# Minibinder mutations against a gammaproteobacterial protein-tyrosine-phosphatase

Target protein-tyrosine-phosphatase: MDSVLVVCTANICRSPLAEVVLREALPKVAVESAGVAALVDESADPNARAVALEHGLDVSSHIARQIDAQLILQNELVLAMDAQQINWIVQQFPHARGRVFLLGHWSNESEVPDPYRLPIETFRDVFSLIEEYAAQWRARVG

Starting binder: GKKSKKSKKKKKKKSSKKARKKRLLKTAKQQLKNLIRSLKASLRETSDPEEVLRIAKNPINMFTTAIERILAAL

All structures here are modeled, and every effect on binding is a prediction rather than a measurement.

## The ends of the binder's helix 2

Round 1 makes I55N in the starting design, and predicted binding is much weaker. The binder's I55 only grazes the target's Q91, yet with asparagine the model finds no reliable placement for the binder. So light a contact does not explain the loss, and the starting design remains the current lead.

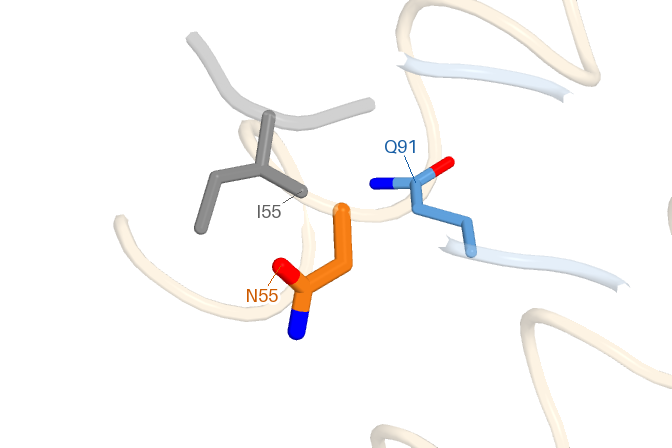
I55N beside the target's Q91, with the old side chain in gray, the new one in orange and target residues in blue. Throughout, dashed lines are the polar contacts of just the one model drawn; the text follows the consensus of the predictions, so the two can differ.

Round 2, A72D/A73L, is favored by the calculation and becomes the current lead. Both alanines offered little to the target. D72 now hydrogen-bonds to the target's Y116 and forms a salt bridge with its R117, while L73 rests against its L39 and E42. Either addition could outweigh the salt bridge lost between binder R23 and target D41.

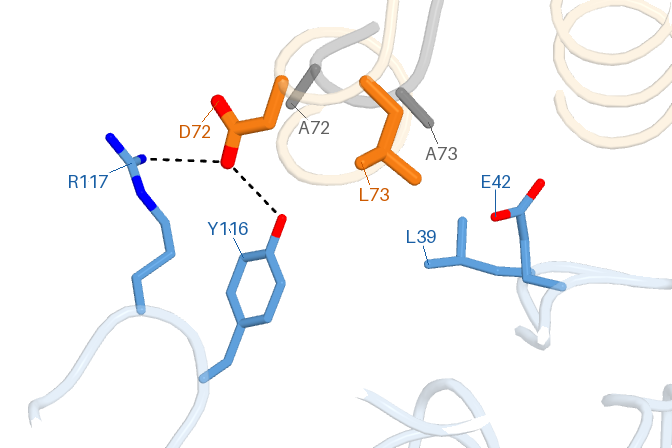
A72D/A73L with the target's L39, E42, Y116 and R117.

## Helix 1 and the middle of helix 2

In round 3, R20D/R37S/L73V brings a large predicted loss, and no dependable binding pose emerges. In the current lead, helix 1 residues R20 and R37 engage the target's E42 and Q92 respectively, and L73 also touches E42. An aspartate facing that glutamate could be repelled, but shortening the other side chains may matter too.

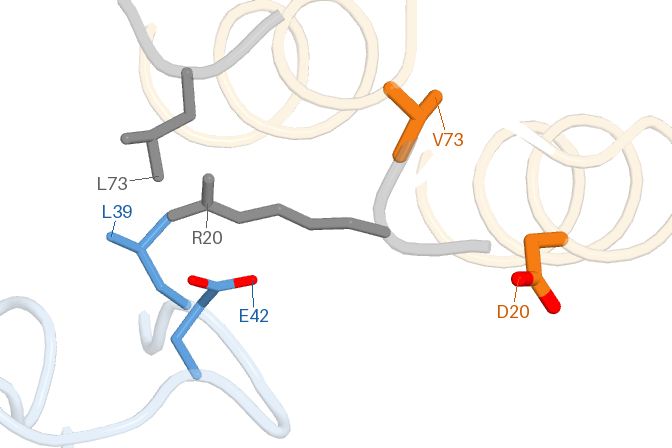
R20D and L73V, overlaid on the earlier design's pose, with the target's L39 and E42.

Round 4 tries M62Y/I70L, which is strongly disfavored by the calculation and again leaves the pose uncertain. The binder's M62 nestles among the target's V36, Q84 and W88, while I70 merely brushes its L39. A rigid tyrosine ring may not fit where flexible methionine does, though the mutations are not separated.

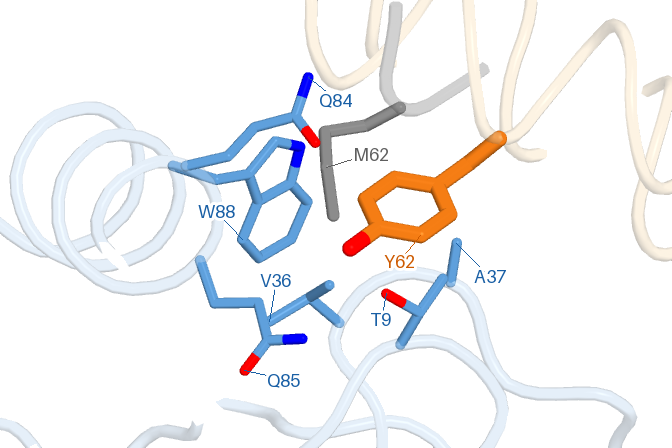
M62Y, overlaid on the earlier design's pose, among the target's V36, Q84, Q85 and W88.

R20Y/L24F/L73M, in round 5, is expected to hurt badly. Binder Y20 gives up arginine's salt bridge to the target's E42, and neither it nor F24 keeps a consistent contact. M73 touches the same residues as leucine did. Other helix 1 residues pick up contacts, but these apparently cannot make up the difference.

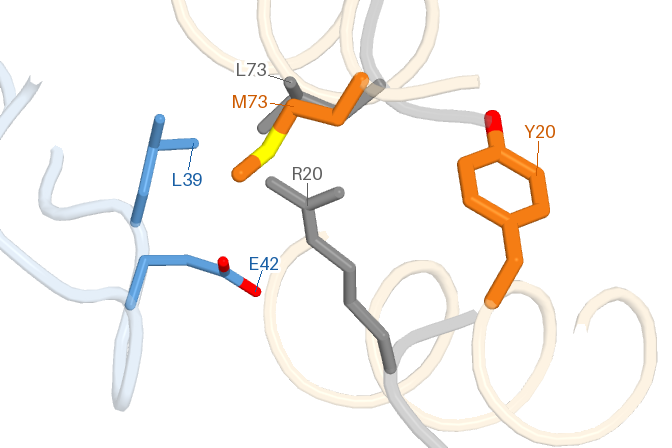
R20Y and L73M near the target's L39 and E42.

With Q31E/R37E/N58D in round 6, predicted binding is far weaker. Binder position 31 stays against the target's A37 but loses its hydrogen bond to Q66, and position 37 lets go of the target's Q92. D58 remains hydrogen-bonded to the target's Q84. The lost bonds may be responsible, as may the added negative charge near a target with exposed acids.

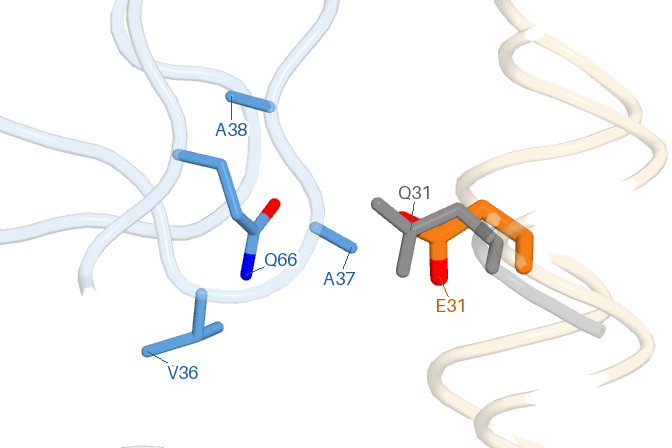
Q31E near the target's V36, A37, A38 and Q66.

## Helix 2 between the target's W88 and Y116

Round 7, A66I/R69Y, leaves predicted binding about the same, so the current lead stays. Binder I66 reaches the target's A10, A37, A38 and L39, where alanine barely met A37. Y69 trades arginine's salt bridge with target D114 for a hydrogen bond and removes a positive charge near target R14. Binder L73 slips off L39, and the gains and losses may cancel.

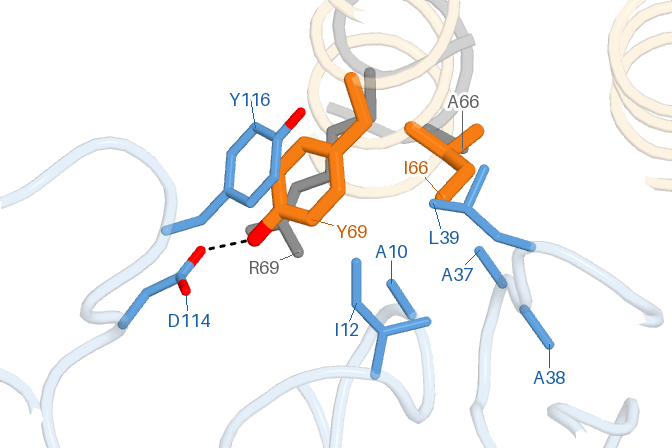
A66I/R69Y with the target's A10, A37, A38, L39, D114 and Y116.

Round 8 introduces P59Q alone, a predicted gain that makes it the current lead. Proline scarcely reaches the target's W88 and Q91, whereas glutamine lies against both. It also restores a backbone NH, which may steady helix 2. Binder I55 settles onto Q91 and R23 regains target D41, although binder S38 and S42 lose hydrogen bonds.

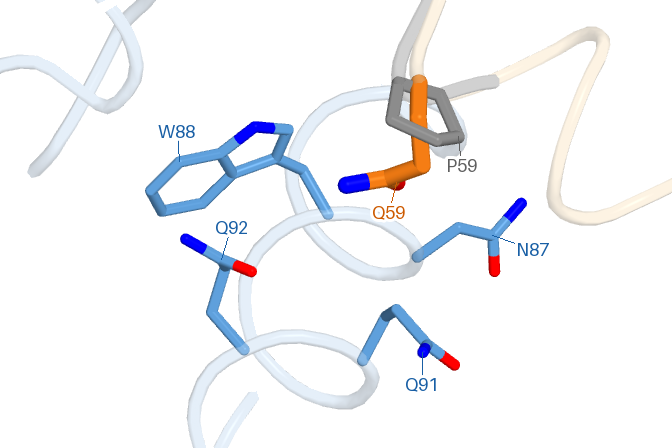
P59Q beside the target's N87, W88, Q91 and Q92.

The calculation heavily disfavors Q59N/R69P/D72E in round 9. Binder N59 hydrogen-bonds to the target's W88 and Q91, and E72 keeps aspartate's partners. P69, however, loses the target's D114 and A10. Since proline also disrupts helices, it is the likeliest cause, though it is not tested alone.

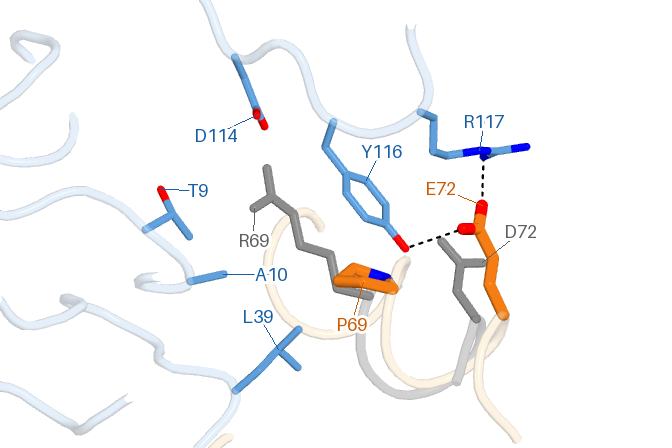
R69P and D72E near the target's A10, L39, D114, Y116 and R117.

## Around the target's D41 and E42

Round 10 tests L24W, and predicted binding is weaker. Leucine on the binder's helix 1 only skims the target's L39 and E42, while tryptophan presses against E42 and hydrogen-bonds to it. The contacts look richer and so do not explain the result.

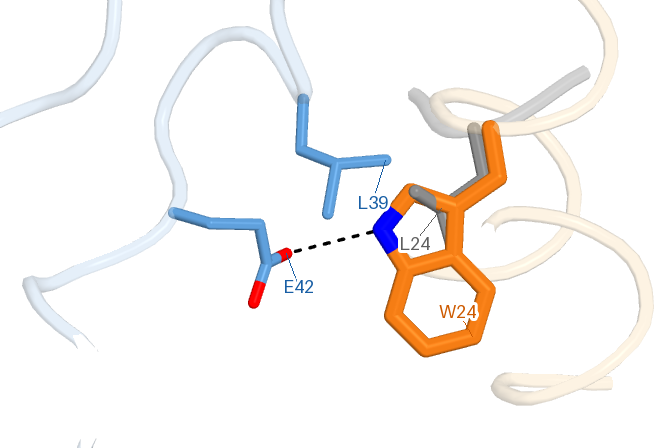
L24W beside the target's L39 and E42.

L24Y/I70R/L73M, the round 11 combination, is also a predicted loss. Binder Y24 finds no lasting partner, and M73 keeps leucine's contacts. R70 hydrogen-bonds to the target's V40 backbone and pairs with its E42, but binder R20 loses that same glutamate. The new salt bridge may simply replace the old one.

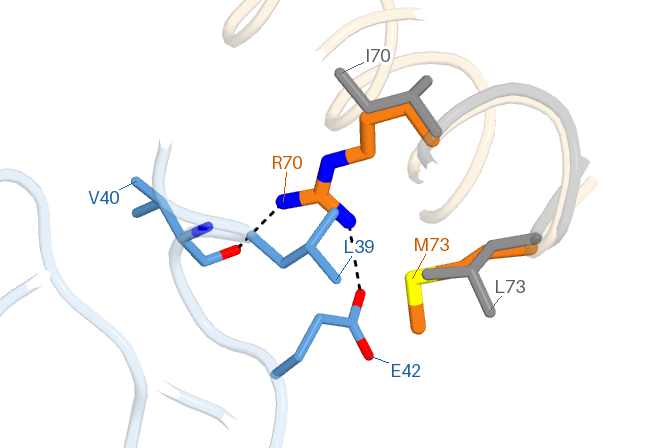
I70R and L73M with the target's L39, V40 and E42.

Round 12 makes R23S/I55H, which is expected to hurt a great deal. Binder R23 forms salt bridges with the target's D41 and E42, and short, neutral serine hardly reaches that loop. H55 meets the target's Q91 more loosely than isoleucine does. Either could contribute, especially as position 55 was already sensitive in round 1.

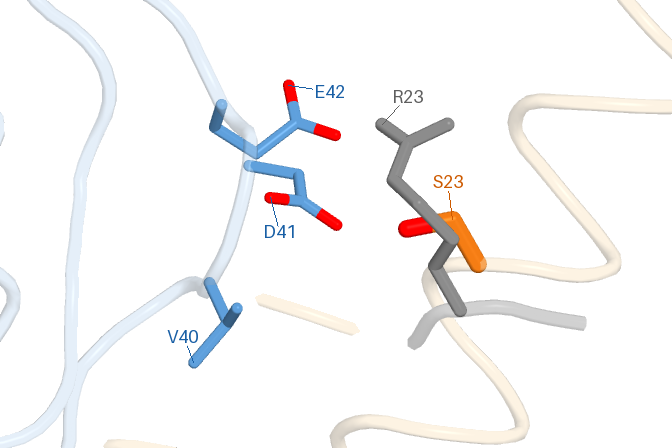
R23S near the target's V40, D41 and E42.

## The target's V36 and W88 patch and its flanks

Predicted binding is much weaker for L24N/M62Y in round 13, with no trustworthy pose. The binder's L24 makes only glancing contacts, but M62 sits among the target's T9, V36, Q84 and W88. Tyrosine here has now accompanied a large predicted loss with different partners, which suggests crowding, although L24N may share the blame.

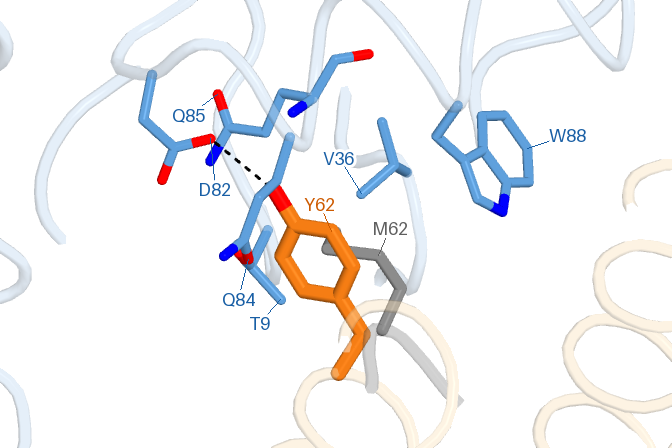
M62Y among the target's T9, V36, Q84, Q85 and W88.

Round 14, M62I/A66S/R69Y, gives stronger predicted binding and is carried forward as the current lead. Binder I62 keeps the target's V36, Q84 and W88, exchanging T9 for Q85. S66 adds a hydrogen bond to the target's A37 backbone that alanine's side chain cannot make. Y69 lies on the target's A10, L39 and Y116 and hydrogen-bonds to D114, avoiding arginine's like charge near R14. R69Y brought no net gain in round 7, so its new companions or the intervening P59Q probably matter.

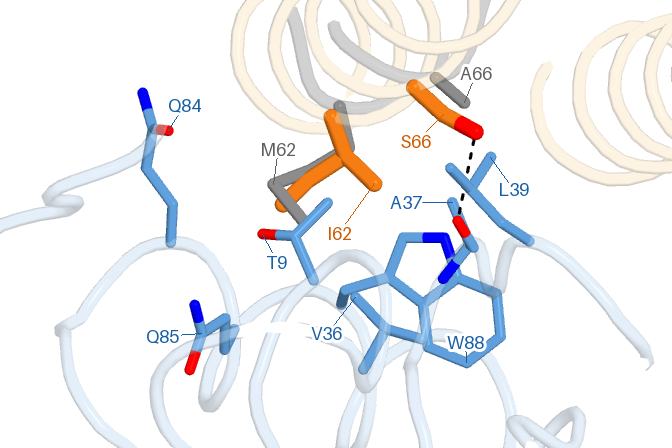
M62I and A66S with the target's V36, A37, Q84, Q85 and W88.

R23K in round 15 makes no real difference to predicted binding and is not kept. The binder's arginine leans on the target's D41 and forms a salt bridge with E42, while lysine pairs with D41. Either positive side chain seems to suit this acidic loop.

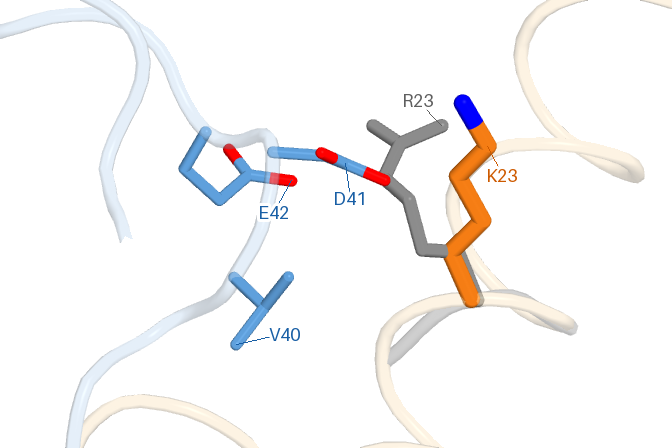
R23K beside the target's V40, D41 and E42.

Round 16, A19G/K21R, is neither favored nor disfavored by the calculation, and the current lead stands. Neither helix 1 position holds a contact with the target before or after mutation, which fits the unchanged result.

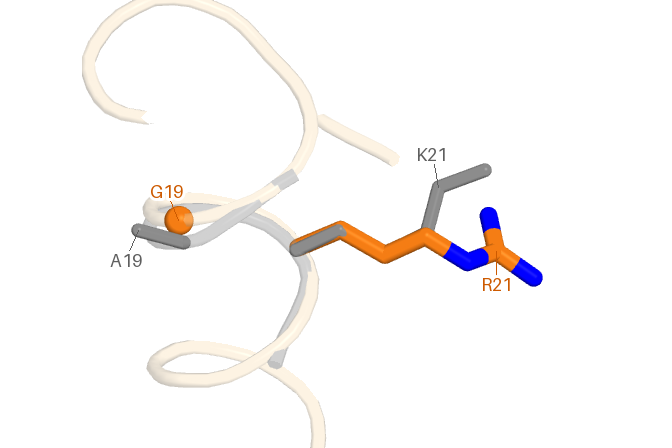
A19G/K21R on the binder, with no target residue close enough to be drawn.

In round 17, Q31H/F63Y yields essentially no predicted gain or loss and is set aside. Binder H31 hydrogen-bonds to the backbone of the target's A37 as well as A38. Y63 reaches the target's A37 and hydrogen-bonds to W88, where phenylalanine had no regular contact. Binder S38 and Q59 lose their hydrogen bonds to target Q91, possibly offsetting these additions.

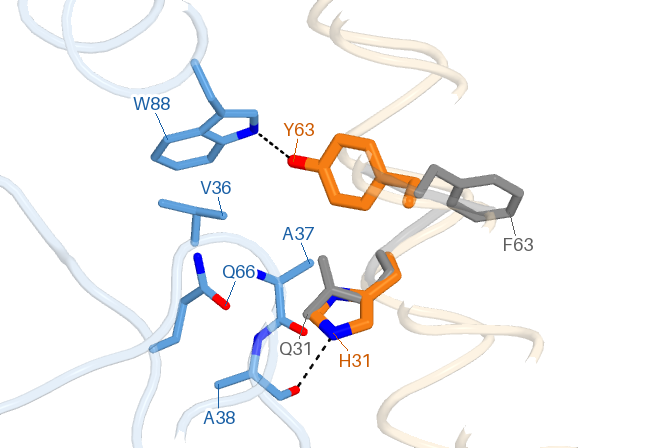
Q31H/F63Y with the target's A37, A38, Q66 and W88.

## What the target wants from a binder

The best design comes from round 14 and carries P59Q/M62I/A66S/R69Y/A72D/A73L. Its predicted binding is far stronger than the starting design's, and its interface is modeled with confidence.

Final binder: GKKSKKSKKKKKKKSSKKARKKRLLKTAKQQLKNLIRSLKASLRETSDPEEVLRIAKNQINIFTTSIEYILDLL

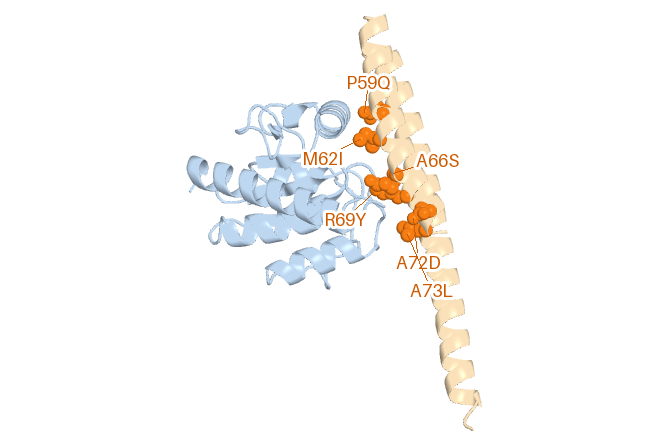
The whole final complex, with the target in pale blue, the binder in pale orange and side chains that differ from the start as orange spheres.

The predictions favor an interface carried mainly by the binder's helix 2. Near the target's W88 and Q91, they favor isoleucine at binder position 55, glutamine at 59 and a nonaromatic hydrophobic side chain at 62, with N58 hydrogen-bonding to target Q84 and N87. Further along, the favored combination has serine at 66 for the target's A37 backbone, tyrosine at 69 for its A10, L39, D114 and Y116, and an acid at 72 for its R117. Of the adopted mutations, only P59Q is tested alone.

On helix 1, the predictions favor positive charges at binder positions 20 and 23, facing the target's D41 and E42, and leucine at 24. Binder Q31 and S38 supply hydrogen bonds to the target's A38 backbone and to its Q91 and Q92, respectively.

The calculation disfavors asparagine at binder position 55 and tryptophan at 24. Combined mutations also argue against tyrosine at 62, proline at 69 and removing the positive charge at 20, 23 or 37. Extra contacts alone do not guarantee a predicted gain, particularly when existing ones are lost elsewhere.